Nanobody side chains at the surface of a RelE/StbE family toxin

The surface covered by the nanobody is largely helical, bordered by a strand near the target's N-terminus, and it mixes exposed hydrophobic side chains with acidic and basic ones. The target is a type II toxin-antitoxin mRNA interferase of the RelE/StbE family, from the Microgenomates group, and the sequence may represent one domain of it.

Target sequence: MIRIKRAGEFDQLLDVIAKNDLEMFDLVNAKIKLFKKNPNDTRLDNHPLKRRMRGKWAFSITEDIRIVYIWQGEKRVRFLNIGPHSKVYSRAD

Starting nanobody (VHH): QVQLQESGGGSVQAGGSLKLSCAASGRTFSRLIMGWFRQAPGQDREFVATISRIGYTFYADSVKGRFTISRDNAKNTGYLQMNSLKPEDTAVYYCAAGEFLTKVGDDEDDYWGQGTQVTVSS

The two are predicted to dock like this:
């Protein structure tokens, strides 16, 4: 099972989701559960990122919403941010 | 590790009120989502309410307007105020907590209390 650490920015963004969209908040937590059991589950579209985001990974909450993360060991990750794909990729700069 | 202990269950007549408490042991309670679930005899466990680590709440439709979830992170305690109780609310009530707790409550890493009985007579 994957162990997850959370960056402060990730927690702040997740709190905004919880404030504004409780159904999305529940969905995010459900997708994180899937990720913990099997990051290769095809529903997640988990993949490494390219170019200036090389070394980072992302998986999908919805068609648009992503979590960006890094591997910190074989079964350890750190969640960096969450949001619409256009925003999370620009924040990773 | 977190351990959860419910209290405040009991018997009440329809229209009455009860307040449940969930005492957590462990210093990470403030980082967890907390929730209440219930199970009547012969039924699947059902979602009642959750509260985020900073206080945003989510309720099952069947309890909206009647039940209020709250938390006091300084006391490591969650609460469920239940008003206008109906016989259909009769169940064992479970406190749950988890870093990513959902209304389904099926994460292996979630913590669960042992349950407290609530009985509502007509």
């Amino acid at each position: 099972m994957i162990r997850i650490k959370r960056a402060g920015e990730f927690d702040q963004l997740l709190d905004v989701i919880a404030k504004n969209d409780l159904e999305m908040f529940d969905l995010v937590n459900a997708k994180i559960k899937l990720f913990k059991k099997n990051p290769n589950d095809t529903r997640l579209d988990n993949h490494p990122l390219k170019r200036r985001m090389r070394g980072k990974w992302a998986f999908s909450i919805t068609e648009d919403i992503r979590i960006v993360y890094i591997w910190q060991g074989e079964k350890r990750v750190r969640f960096l941010n969450i949001g619409p794909h256009s925003k999370v990729y620009s924040r990773a700069d | 590790q977190v351990q959860l202990q419910e209290s405040g269950g009991g018997s009440v007549q329809a229209g009455g009120s009860l307040k449940l408490s969930c005492a957590a042991s462990g210093r990470t309670f403030s980082r967890l989502i907390m929730g209440w679930f219930r199970q009547a005899p012969g039924q699947d466990r059902e979602f009642v309410a959750t509260i985020s680590r900073i206080g945003y709440t989510f309720y099952a439709d069947s309890v909206k307007g009647r039940f209020t979830i709250s938390r006091d992170n300084a006391k490591n305690t969650g609460y469920l105020q239940m008003n206008s109780l109906k016989p259909e609310d009769t169940a064992v009530y479970y406190c749950a907590a988890g870093e990513f707790l959902t209304k389904v409550g099926d994460d292996e890493d979630d913590y669960w209390g042992q349950g407290t009985q609530v009985t509502v007579s007509s």

Numbering runs sequentially along each chain, not by an antibody scheme. In the starting design, CDR1 and CDR2 lie against target D11, D15, A18, K19, L22 and F25, while CDR3 reaches from target I4 and R6 to the stretch between D26 and K36. All structures and outcomes here are computed, by comparing predicted interfaces, and none is measured. Each variant carries one replacement in the nanobody and is compared with the reference, the best design up to that point.

1. F58D, in CDR2, is predicted to bind more tightly than the starting design. The phenylalanine rests against target L22 and E23, whereas the aspartate touches only L22. Nanobody K103 also loses its salt bridge to target E23, and nanobody E99 and T102 stop packing against target R6 and D26, respectively. These losses do not explain the gain, although an aromatic ring seems unnecessary here. The variant becomes the reference.

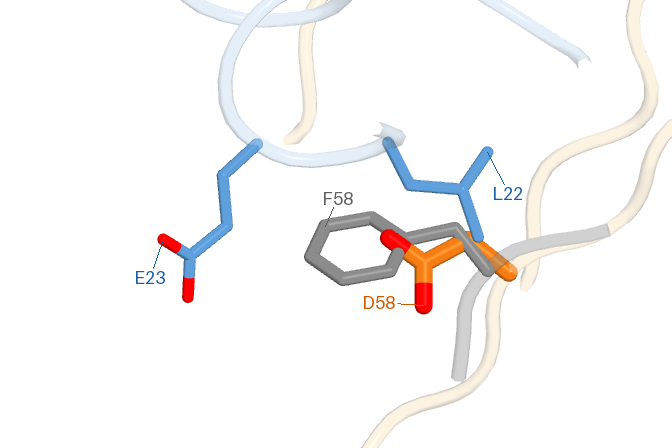
F58D beside target L22 and E23, with the old side chain in gray, the new one in orange and target residues in blue. The close-ups each come from a single predicted structure, whose polar contacts are dashed; a bond that most other predictions lack is treated as absent in the text.

2. With R31E, in CDR1, the nanobody is predicted to bind much more weakly. In the reference, the arginine sits near the like-charged target R6 but forms a salt bridge with target D11. Glutamate gives up that bridge and only grazes R6, so the charge reversal may remove an attraction without supplying a useful substitute.

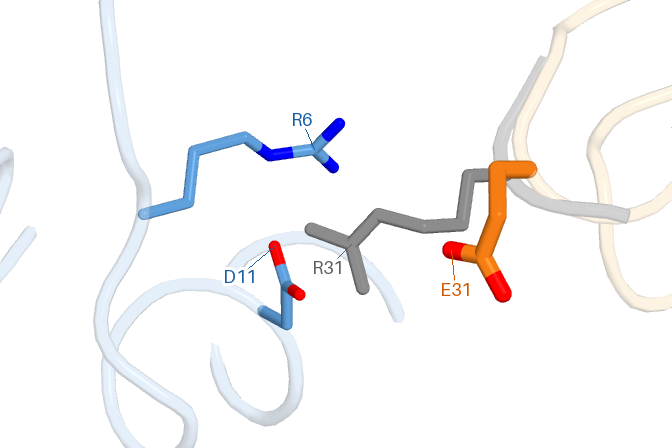
R31E with target R6 and D11.

3. Y56H, in CDR2, gives a variant expected to bind far more weakly. The tyrosine lies against target A18 and K19, where a broad ring can cover a methyl group and the hydrocarbon part of a lysine. The smaller, more polar histidine may do this less well, but the variant cannot be placed reliably on the target.

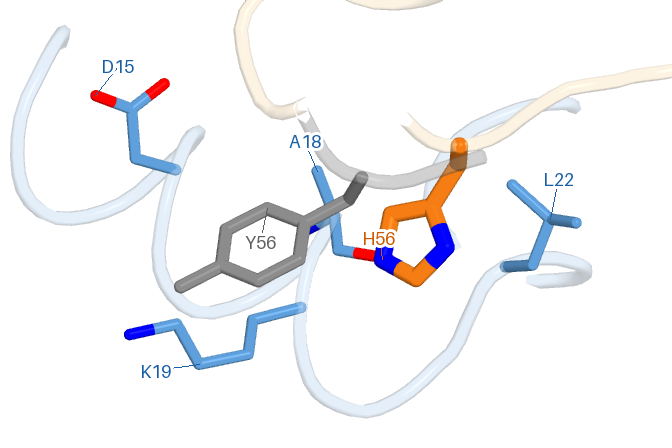
Y56H with target D15, A18, K19 and L22.

4. The CDR3 replacement V104R makes predicted binding much weaker. The valine has no persistent contact with the target, and the arginine variant yields no dependable binding arrangement. No lost contact of the valine accounts for the result.

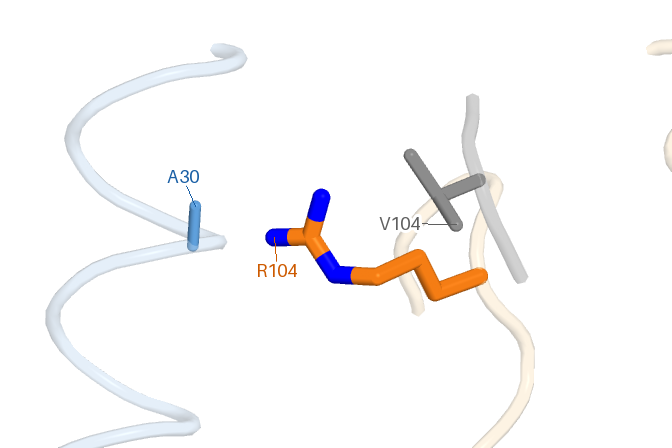
V104R with target A30.

5. For L101T, also in CDR3, the prediction is much weaker binding. The leucine only brushes target N29, yet with threonine the complex becomes uncertain. A large nonpolar side chain may support the loop or fill space that a short, polar one cannot, though the contacts do not establish this.

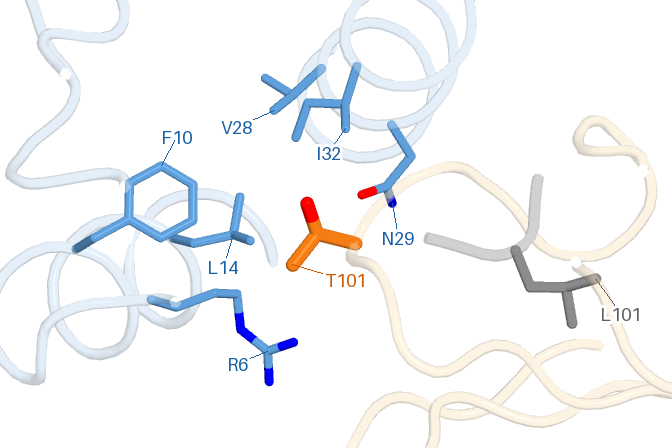
L101T, laid onto the earlier design's pose, with target R6, F10, L14, V28, N29 and I32.

6. The T102K variant, changed in CDR3, is predicted to bind far more weakly. Threonine fits against target N29 and A30; lysine instead reaches target L22 and D26, forming a salt bridge with the latter, and the nanobody shifts. Hydrogen bonds appear from nanobody R31 to target R6 and from nanobody S52 to target D15. However, nanobody I33 and S52 leave target F25, and nanobody Y56 leaves target A18. The new polar contacts apparently cannot repay the lost packing.

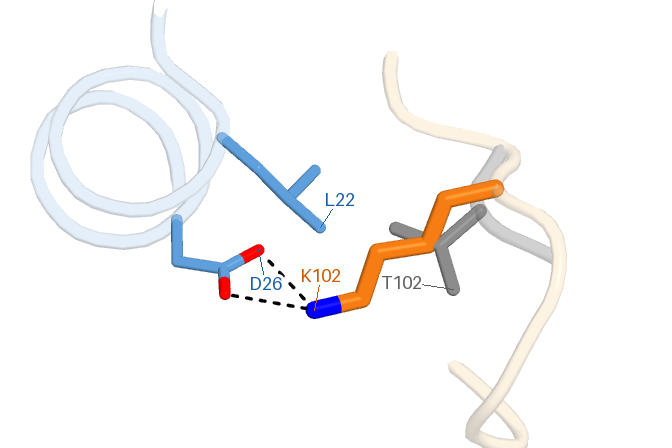
T102K with target L22 and D26, the old binder laid onto the new pose.

7. F100Y, in CDR3, is expected to bind much more weakly. The phenylalanine nestles among target I4, R6, N29 and I32, whose hydrocarbon portions suit a nonpolar ring. Tyrosine adds only a hydroxyl, which may lack room or a hydrogen-bonding partner, but no trustworthy model of the complex emerges to show this.

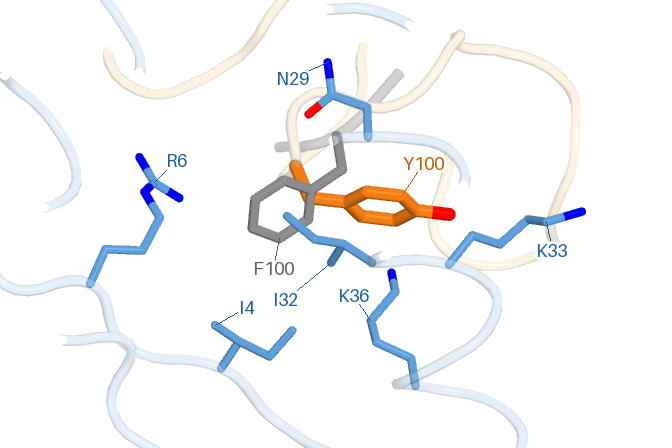
F100Y, laid onto the earlier design's pose, with target I4, R6, N29, I32, K33 and K36.

8. With T102S, computed binding is far weaker. Serine lacks threonine's methyl group, and packing on target N29 and A30 gives way to glancing contact with target D26 and N29. Nanobody D107 also stops packing against target K33. Since both lysine and serine fare poorly, this site seems to favor threonine's compact, branched shape.

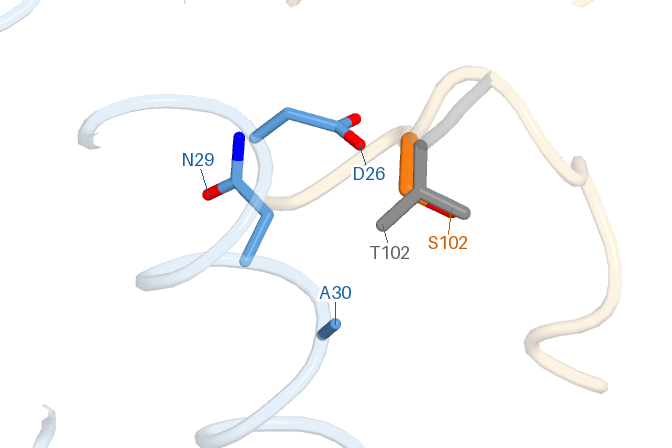
T102S with target D26, N29 and A30.

9. R53H, in CDR2, leads to much weaker predicted binding. Although close to the positive target R6, the arginine packs on target D11 and forms salt bridges with target D11 and D15. Histidine is shorter and mostly uncharged at neutral pH, so it probably cannot serve this acidic pair; the variant's position on the target is unresolved.

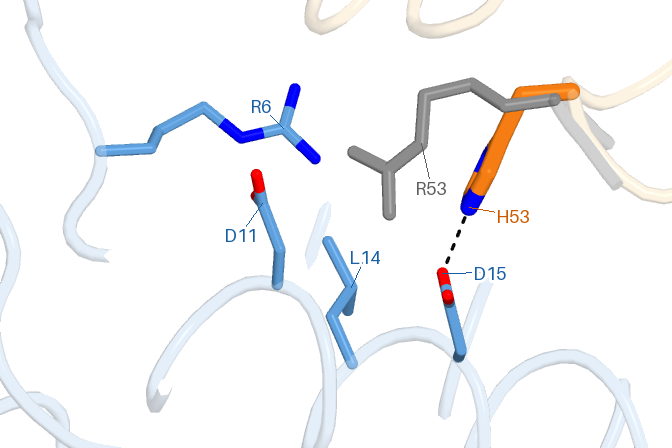
R53H with target R6, D11, L14 and D15.

10. The I54A variant, changed in CDR2, is predicted to bind more tightly. Both isoleucine and alanine pack against target D15, so the contacts alone do not explain the difference. A small side chain may sit more comfortably than a bulky hydrophobic one beside a carboxylate that also pairs with nanobody R53. This variant, carrying F58D and I54A, becomes the reference.

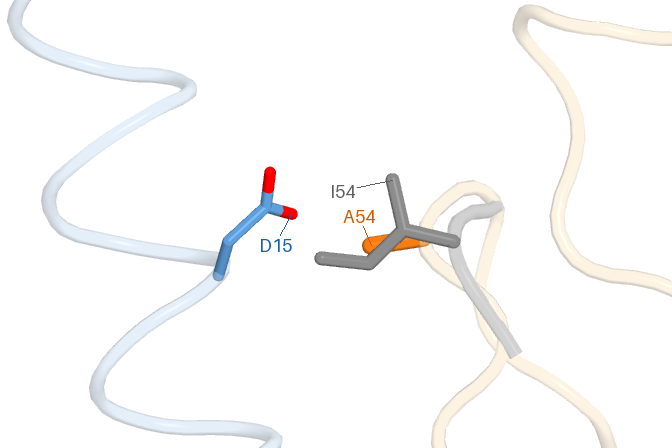
I54A with target D15.

11. Y56H, now made alongside A54, is predicted to bind more weakly. This time the histidine can be placed, and it lies against target A18 and K19 just as tyrosine does. The penalty is milder than in variant 3, but both results suggest that the larger ring covers this patch better.

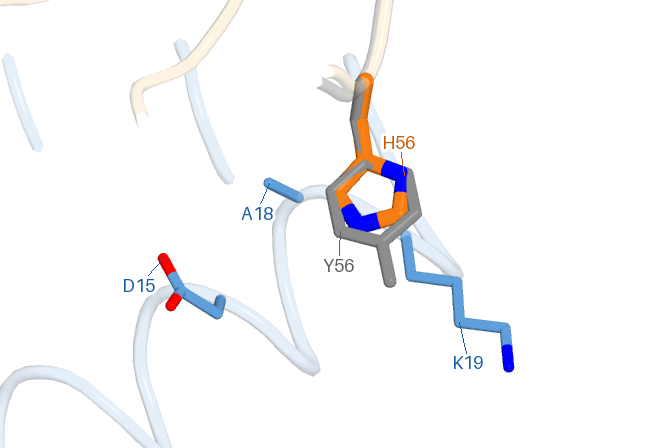
Y56H with target D15, A18 and K19.

12. On the new reference, V104R leaves predicted binding about the same. Neither valine nor arginine holds a lasting target contact, although nanobody R31 no longer sits close to target R6. The large penalty in variant 4 thus depends on the background and implies no general need for valine. The reference is unchanged.

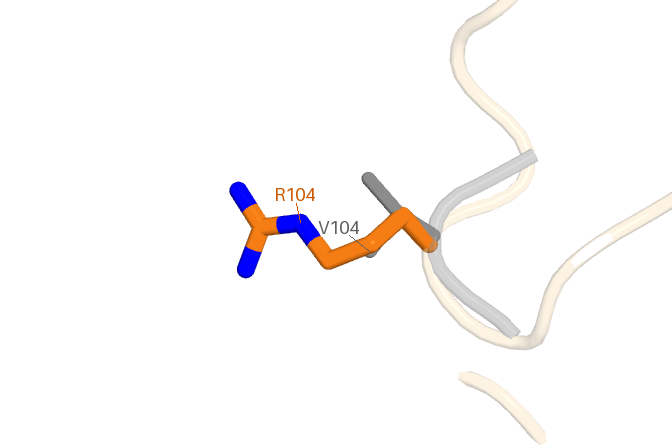
V104R, with no target residue close enough to be drawn.

13. For F100V, much weaker binding is predicted. Valine remains hydrophobic but is probably too short to span target I4, R6, N29 and I32 as the ring does. The variant has no convincing placement, so this explanation remains an inference.

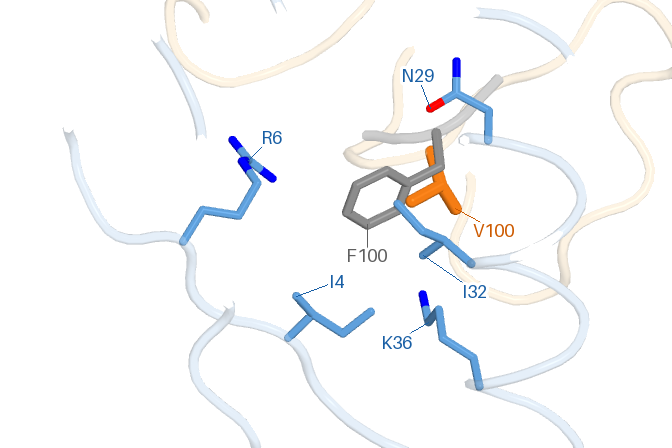
F100V with target I4, R6, N29, I32 and K36.

14. R31E, repeated on the current reference, is expected to bind about as tightly as before. Here the arginine is near target R6 but lacks the bridge to target D11, which may be why replacing it costs less than in variant 2. Glutamate again makes only marginal contact with R6. Nanobody E99 gains packing on target R6, while nanobody R53 loses its salt bridge to target D15. The replacement is not carried forward.

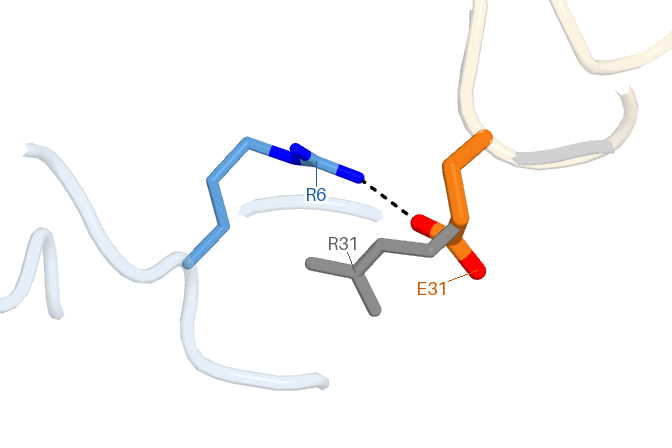
R31E with target R6.

15. The F100W variant is predicted to bind far more weakly. Tryptophan touches target I4, R6, N29 and I32, just as phenylalanine does, so the contacts give no direct explanation. Taken with tyrosine and valine, the result suggests a site closely matched to the size and nonpolar character of a phenyl ring.

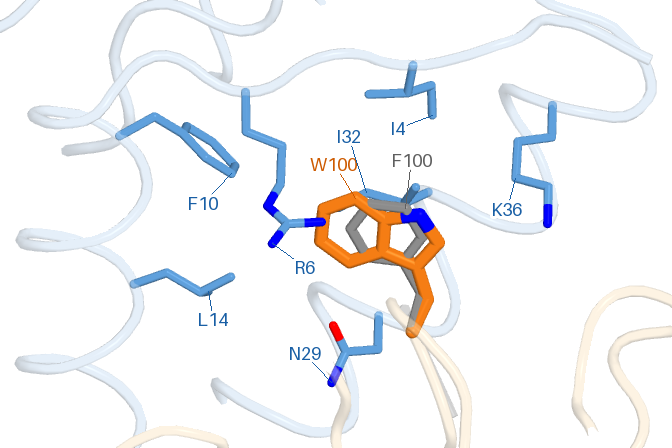
F100W with target I4, R6, F10, L14, N29, I32 and K36.

16. D107N, in CDR3, makes expected binding much weaker. The aspartate packs against target K33 and forms a salt bridge with target K36. Asparagine has a similar shape but no charge, which points to lost electrostatic attraction, although the resulting complex is too uncertain to confirm it.

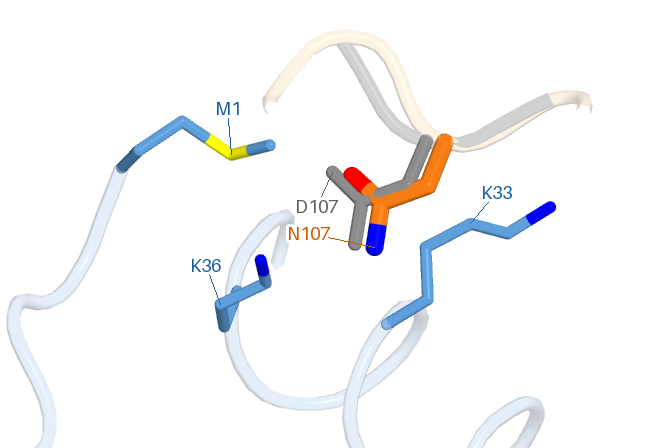
D107N, laid onto the earlier design's pose, with target M1, K33 and K36.

The best design overall is variant 10, which carries F58D and I54A. Its interface is modelled with confidence, and it is predicted to bind much more tightly than the starting nanobody.

Final sequence: QVQLQESGGGSVQAGGSLKLSCAASGRTFSRLIMGWFRQAPGQDREFVATISRAGYTDYADSVKGRFTISRDNAKNTGYLQMNSLKPEDTAVYYCAAGEFLTKVGDDEDDYWGQGTQVTVSS

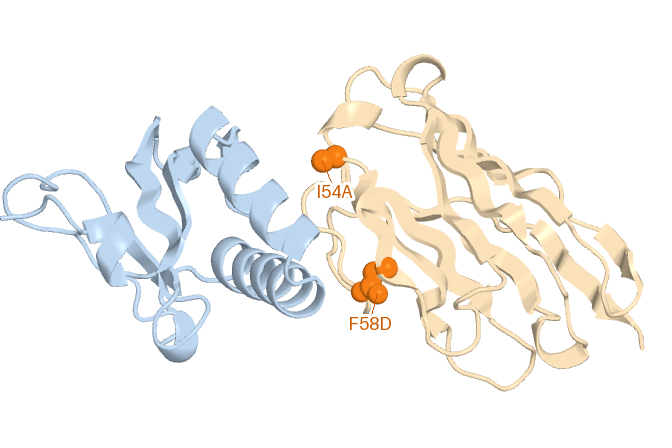
The whole final complex, with the target in pale blue, the nanobody in pale orange and the side chains that differ from the start as orange spheres.

For this target, the predictions favor phenylalanine at nanobody position 100 against target I4, R6, N29 and I32, threonine at 102 against target N29 and A30, and tyrosine at 56 over target A18 and K19. Leucine at 101 is preferred to threonine despite its slight contact. Complementary charges flank this packing: nanobody R53 meets target D11 and D15, and nanobody D107, supported by the untested D106 and D109, meets target K33 and K36. Nanobody I33 and S52, also untested, cover target F25.

The predictions further favor the smaller alanine at nanobody position 54 and aspartate at 58, whereas positions 31 and 104 tolerate the tested replacements only once A54 is present. They argue against resizing the side chains at 100 and 102, neutralizing those at 53 and 107, or gaining a salt bridge at the expense of established packing.